Editing a helical minibinder against a UPF0587 protein

The starting design was a helical minibinder of 91 residues, set against the UPF0587 protein GA18326-like from Nicotiana (the target sequence may be a single domain of it). Nothing here was measured in a laboratory: all structures and effects on binding are computed predictions.

Target sequence: MKFLLQISAELENVCSLRPDGNGGVNSVTMPYFFHLNCEKCGEITDEQCTYLNQRVNHKGKTYNHVLKCKGCDRVGTVKLISGSGKEYTAADSGAYVPLMVFDVEGLLMHRYVFNGGWEVFPVSGNSIKVNLVGGGFVGDGVAPPVVRNLRSRFVRK

Starting design: VSEEQQQQQQQQRLFEQIERFYRQIERQYQRRQQQRQRRNSSSLSDDEIIYEQQFQNFEQLLRYFQQELQQGQRFSPESVRHFERLYRRLQ

Folding the sequences together gives this model.
Amino acid sequence: MKFLLQISAELENVCSLRPDGNGGVNSVTMPYFFHLNCEKCGEITDEQCTYLNQRVNHKGKTYNHVLKCKGCDRVGTVKLISGSGKEYTAADSGAYVPLMVFDVEGLLMHRYVFNGGWEVFPVSGNSIKVNLVGGGFVGDGVAPPVVRNLRSRFVRK
Amino acid sequence: VSEEQQQQQQQQRLFEQIERFYRQIERQYQRRQQQRQRRNSSSLSDDEIIYEQQFQNFEQLLRYFQQELQQGQRFSPESVRHFERLYRRLQ
Repeated sequence: MKFLLQISAELENVCSLRPDGNGGVNSVTMPYFFHLNCEKCGEITDEQCTYLNQRVNHKGKTYNHVLKCKGCDRVGTVKLISGSGKEYTAADSGAYVPLMVFDVEGLLMHRYVFNGGWEVFPVSGNSIKVNLVGGGFVGDGVAPPVVRNLRSRFVRK
Repeated sequence: VSEEQQQQQQQQRLFEQIERFYRQIERQYQRRQQQRQRRNSSSLSDDEIIYEQQFQNFEQLLRYFQQELQQGQRFSPESVRHFERLYRRLQ
């Protein structure tokens, strides 16, 4: 079952917001933090983390992540599919923009967690690696870069 | 000592503590690998697969903190909590 992760933000004095590291939205080292729920018993998992470059073999197939449901002991799988993501730009401010496809088995996506691994590109000055957990970021200076009203959603494809 | 230098010193000390916890788990992981080789098993159980994955995540998170430290960034409290959560899962 495929879910498209989309994000939205309100940007001020910011050209773009993207995953930090080489490759931007296709960065293989971007940590994705999320919660899932078991398709069978509905148990919501504690926070999970995976990466595009993480490989796990399970029953002859390769995934980015596997976990065992604490409620029913069934193993669920997560595969990340890159290529649908776009850089979040000033023109996108207030709208939802795709980031990553999650292909899951035995699981449903519950929510994404904004954590480390984000970078802000101001209209002037150097880029800034930011922590977005508080729902935003406010920079320094006379015309500070601002990221506010962070939202995320999973849309079934 | 500047505010920037104080922050960098604090992050260096925190990283050293994180690295000590990583090495503790790494030794445990190596013991598990040796025990598995002694069994001469050709396949991993579901629990072994999950443990391997958790250790890979733990290692990737250490590299993430190392990268943050090298770039002069402050570790997010949430990332540190995630590291602690993985540590407890792996004990």

The binder laid its second and third helices against the target's strands and loops. Helix 2 ran from target H58, V66 and K68, past C49 and Y51, to K129. The loop after it reached target N115, and helix 3 presented H82, R85 and R89 to the region around the target's acidic D46 and E47. All edits below are to the binder.

The first candidate was Q53D+Q60E, both in helix 2. Binder Q53 had rested against target V56, H65 and V66, hydrogen bonding to H65 and the V66 backbone, while Q60 lay against target Y51. The pair was computed to be unfavorable, and the binder could not be placed reliably. Partly burying new negative charge may have been costly, though neither edit was tested alone.

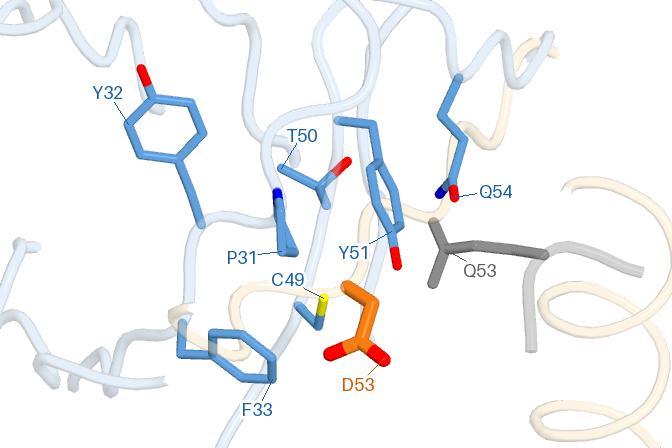
Q53D, with the variant laid onto the earlier pose, shown with target C49, Y51 and Q54; the old side chain is gray, the new one orange and target residues blue. Dashes in these pictures mark polar contacts in a single prediction; some don't hold up in repeat predictions, and the text doesn't count them.

I50V shortened a helix 2 side chain that touched target L67 and K68. It came out behind the starting design in the prediction, with an uncertain placement. Valine has one carbon fewer and probably filled this nonpolar contact less well.

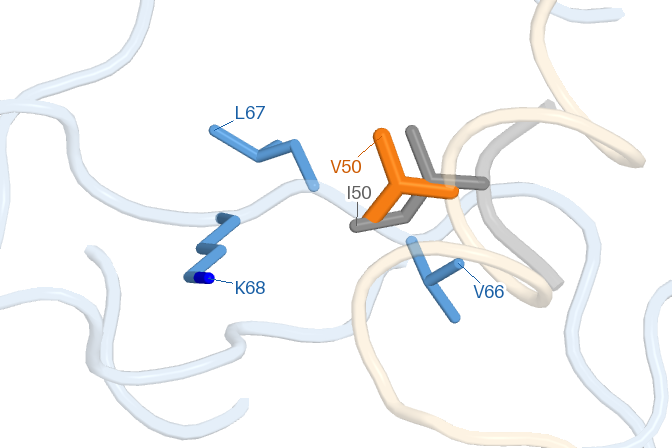
I50V beside target V66, L67 and K68.

Y64Q replaced a ring in helix 2 that lay on target G116. The edit was computed to be unfavorable and yielded no dependable complex. Glycine leaves the backbone exposed, a surface that a flat ring may cover better than a flexible amide.

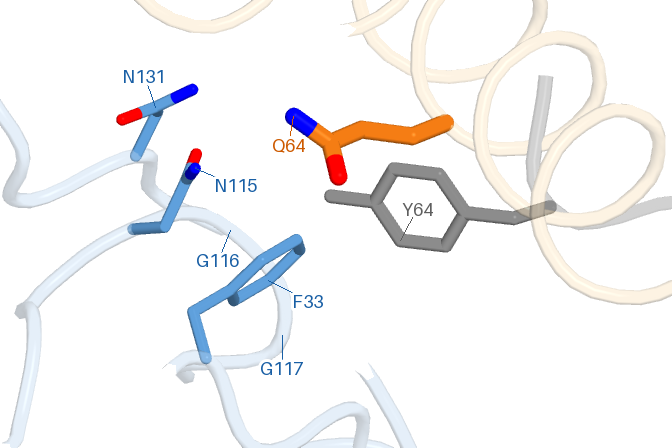
Y64Q near target N115, G116 and G117.

Next came D47L+S76A. Binder D47, in helix 2, had formed a salt bridge with target K68, and S76, in the loop, a hydrogen bond with target N115. This candidate came out behind in the prediction, its position unresolved. Neither new side chain can make those polar bonds, but which loss mattered is unknown.

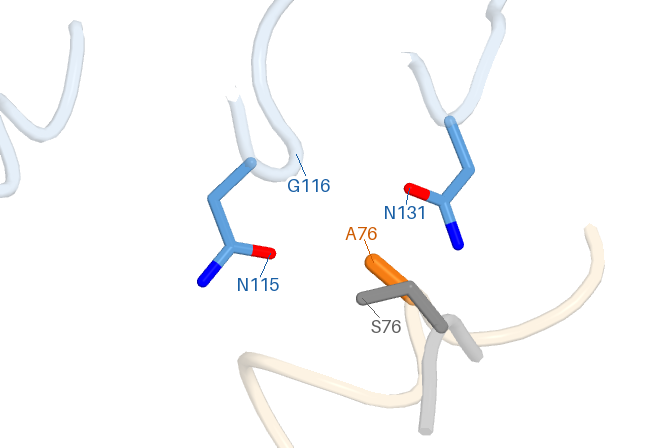
S76A, laid onto the earlier pose, with target N115, G116 and N131.

Q53S+P77E changed the glutamine bonded to target H65 and V66, along with a helix 3 proline that only grazed target N131. The pair was computed to be favorable and became the best design so far. S53 kept both hydrogen bonds, while E77 made no lasting contact. Binder I49 now reached target V66, and Q56 met target Q54 and the R55 backbone, although contacts from Y64, Q71 and S76 were lost. The smaller serine may have let the helix settle closer, but the credit belongs to the pair.

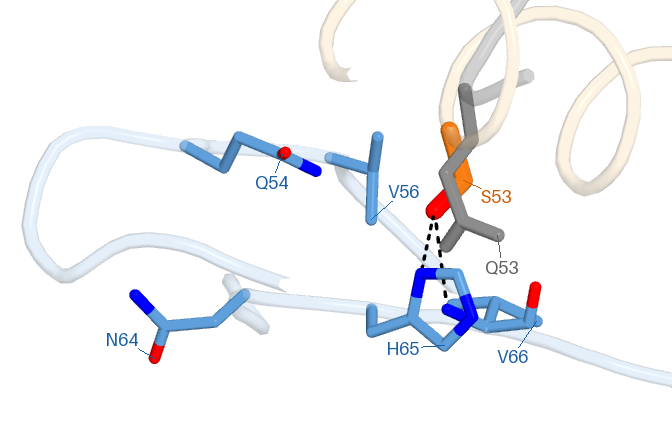
Q53S among target V56, H65 and V66.

E78R reversed the charge of a helix 3 residue lying against target V133. In the prediction it came out behind the best design so far. R78 kept that contact and added a salt bridge to target E47, while binder Q71 traded its hydrogen bond to target K129 for simple contact. These changes do not clearly explain the result.

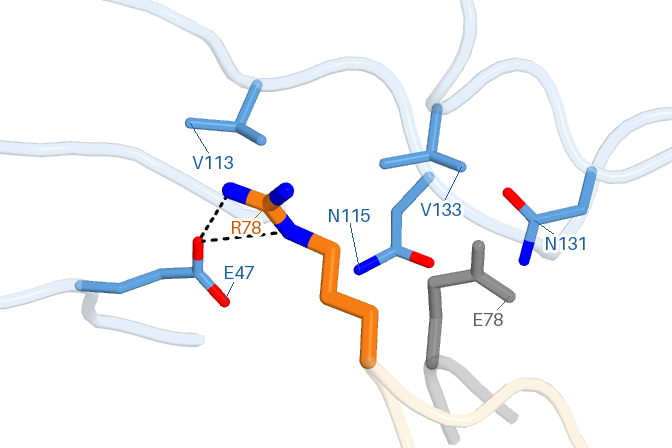
E78R with target E47, V113 and V133.

Q56L+N57I+L61V altered the middle of helix 2. Binder Q56 had touched target Q54 and bonded to the R55 backbone, N57 had bonded to target Q54 and the C49 backbone, and L61 had brushed target Y51. The combination was computed to be strongly unfavorable, with no trustworthy binding position. Leucine and isoleucine cannot supply those side-chain hydrogen bonds, a plausible cause, though all three edits may have contributed.

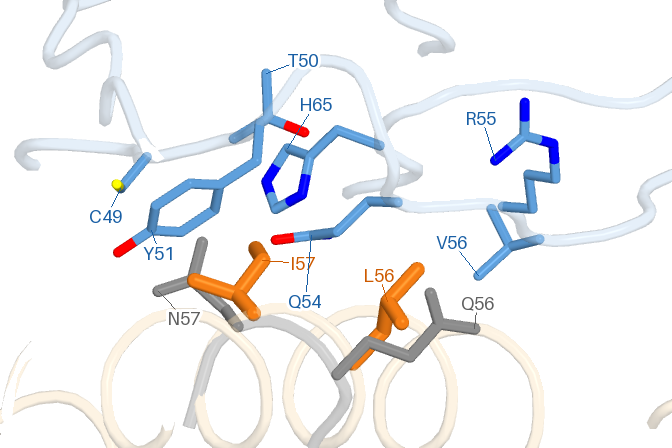
N57I and Q56L, laid onto the earlier pose, with target C49, Q54 and R55.

L61Q alone changed that leucine at the edge of target Y51. It came out far behind in the prediction, and the placement was again uncertain. So light a contact hardly explains this; the leucine may instead support the binder's own fold or shelter the interface from water.

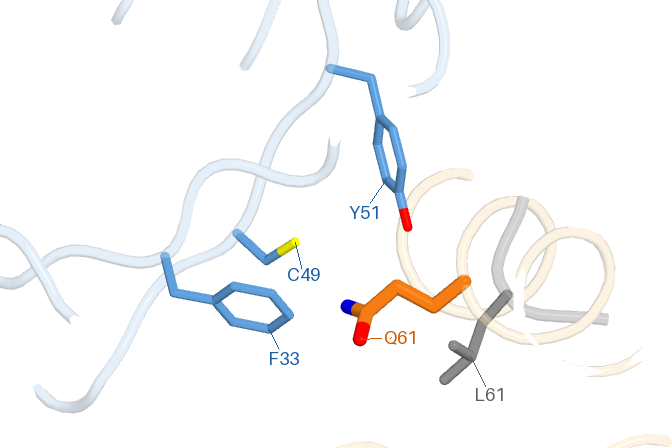
L61Q near target F33, C49 and Y51.

N57T replaced the asparagine that touched target C49 and bonded to its backbone and to Q54. It was computed to be favorable and was carried forward with Q53S+P77E. T57 preserved all these interactions, while binder S76 regained target N115 and H82 engaged target E47. A compact side chain that still hydrogen bonds seemed to suit this spot.

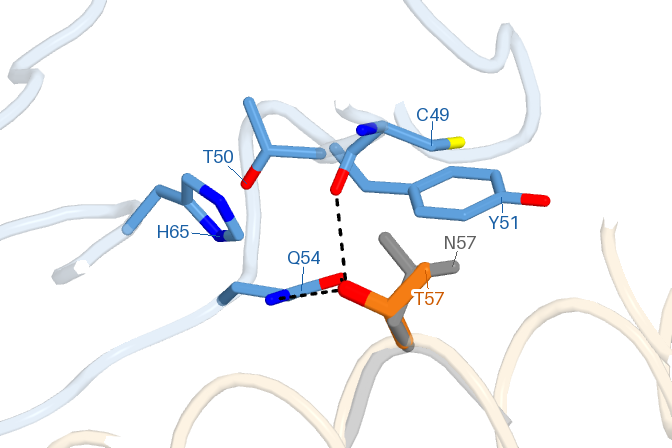
N57T with target C49, T50 and Q54.

S53Y+Q56H+L61D changed the serine bonded to target H65 and V66, the glutamine at target Q54 and R55, and the leucine near target Y51. The prediction put it far behind, without a settled arrangement. Tyrosine may have crowded the serine's site, and aspartate put charge in a nonpolar position, but their effects cannot be separated.

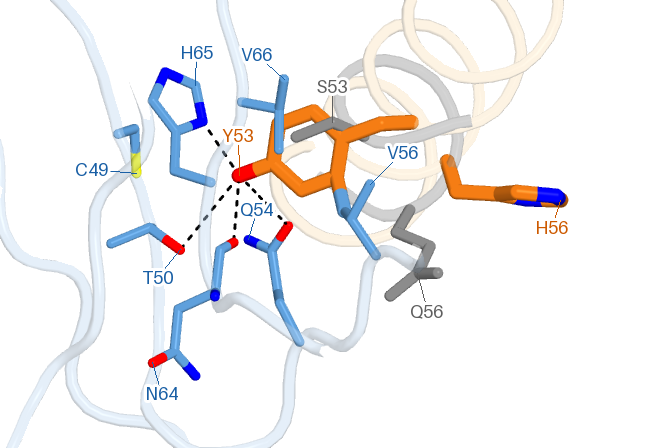
S53Y and Q56H with target Q54, V56, H65 and V66.

Y64Q was then tried on the best design so far, where the tyrosine only skimmed target Y51, G116 and G117. Here it was computed to be strongly unfavorable, and no reliable complex emerged. The ring apparently mattered more than its light contacts suggested, perhaps by covering the glycines or bracing the binder.

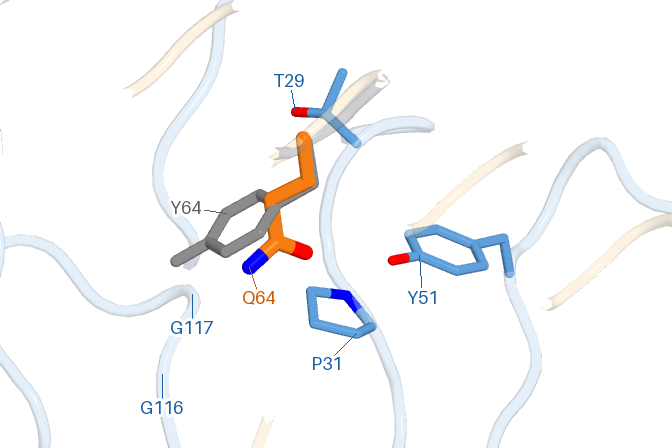
Y64Q, laid onto the earlier pose, near target Y51, G116 and G117.

E68R reversed a helix 2 charge that formed a salt bridge with target K129 but sat close to the like-charged target D20. It came out behind in the prediction. R68 paired with D20 and lay against K129, while binder Q60 and L61 gained contacts and Q71 and S76 lost their hydrogen bonds to target K129 and N115. The edit may merely have exchanged one repulsion for another.

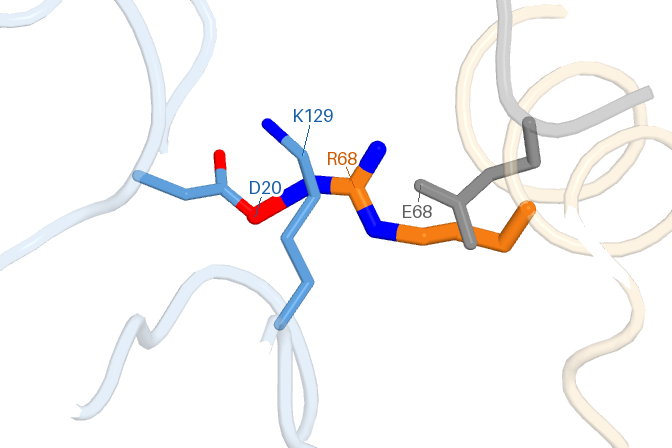
E68R with target D20 and K129.

Q56L+E78K replaced the glutamine at target Q54 and R55 and the glutamate against target V133. The pair was computed to be strongly unfavorable. L56 still touched Q54 but lost the R55 backbone bond, and K78 scarcely reached V133 and formed no salt bridge. Despite some new contacts elsewhere, binder S76 also let go of target N115. The lost hydrogen bonds are a possible cause, with neither edit isolated.

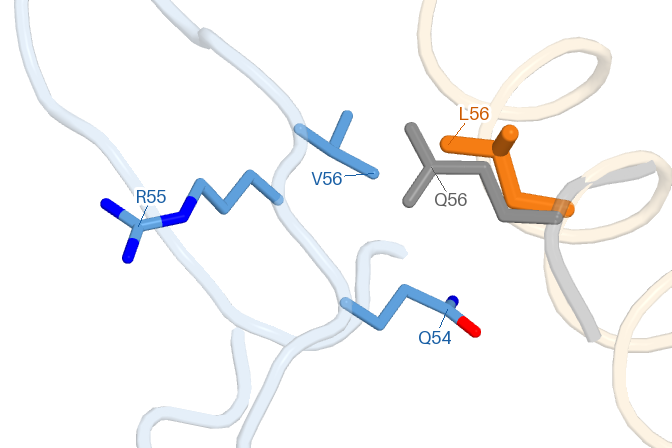
Q56L beside target Q54, R55 and V56.

E78R was tried again, now with T57 present and the glutamate still against target V133. This time it came out ahead in the prediction and was kept. R78 bridged to target E47 and lay along V113, N115 and V133, despite the nearby positive charge of target R111. Binder Y64 gained a hydrogen bond to the target G117 backbone, and E68 no longer sat close to target D20. Only N57T distinguished this attempt from the earlier one, so the arginine's value may depend on how the helices are seated.

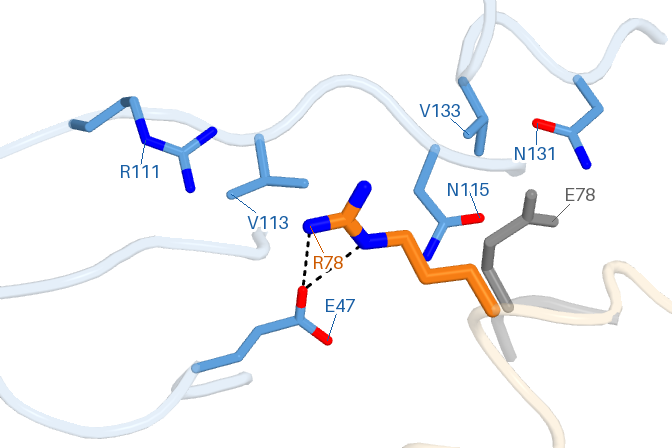
E78R with target E47, R111, V113, N115 and V133.

I49V+Q60R+Q67R made three edits along helix 2. Binder I49 had touched target H58 and V66, Q60 had lain on target Y51 and bonded to N53, and Q67 had just reached target T29. The set was computed to be favorable and became the best design so far. V49 added contact with target V56, R60 spread across target Y51, N53 and Q54 and bonded to both the side chain and backbone of N53, and R67 settled against target T29. Arginine's reach probably helped, although no single edit can be credited.

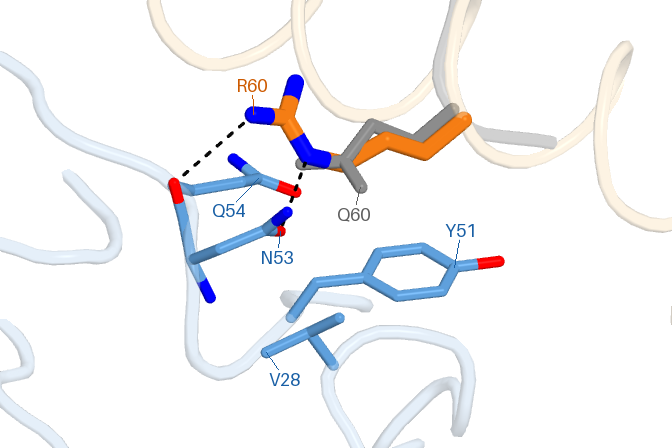
Q60R with target Y51, N53 and Q54.

S43N+L61Q changed a loop serine with no persistent target contact and the leucine that lightly met target F33, C49 and Y51. It came out far behind in the prediction. N43 stayed clear of the target. Q61 hydrogen bonded to target Y51 and binder R89 to the target E47 backbone, but binder Y64 lost contact with target P31 and G116, and R67 with T29. Given the earlier result for L61Q alone, losing the leucine was the likelier cause.

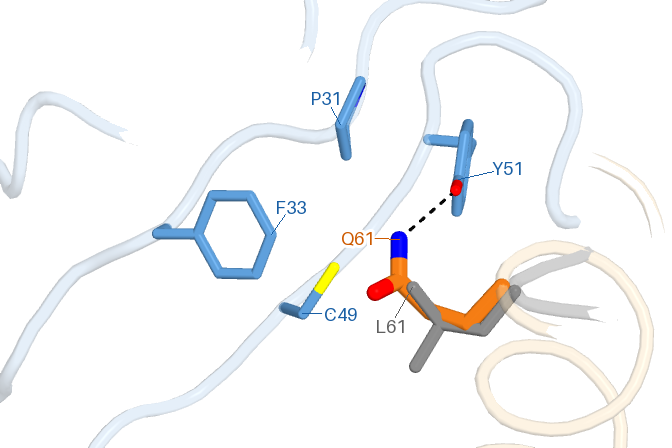
L61Q near target P31, F33, C49 and Y51.

The best design overall carried I49V+Q53S+N57T+Q60R+Q67R+P77E+E78R. It came out far ahead of the starting design in the prediction, with a confidently modelled interface.

Final design: VSEEQQQQQQQQRLFEQIERFYRQIERQYQRRQQQRQRRNSSSLSDDEVIYESQFQTFERLLRYFQRELQQGQRFSERSVRHFERLYRRLQ

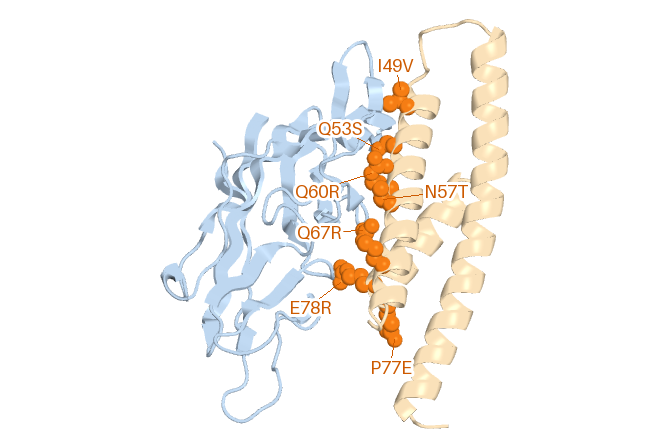
The whole final complex, with the target pale blue, the binder pale orange and side chains that differ from the start as orange spheres.

For this target, the predictions favor nonpolar side chains at binder positions 49 and 50, against target V56, V66 and L67, with isoleucine preferred to valine at 50. They favor small hydroxyl residues at 53 and 57, bonding to the backbones of target V66 and C49, with Q56 retained for the R55 backbone. Leucine at 61 and tyrosine at 64 were preferred even where their contacts looked light. Arginines at 60 and 67 belonged to a favorable set, while arginine at 78 was favored only alongside T57.

The modelled interface also rested on binder D46 and D47 at target H58 and K68, Q71 at K129, S76 and S79 at N115, and H82, R85 and R89 around target D46 and E47; most of these were never varied. The predictions argue against glutamine at 61 or 64, arginine at 68, and combinations that put bulk or negative charge at 53 or strip hydrogen bonding from 56 and 57. A new salt bridge or hydrogen bond did not by itself ensure better predicted binding.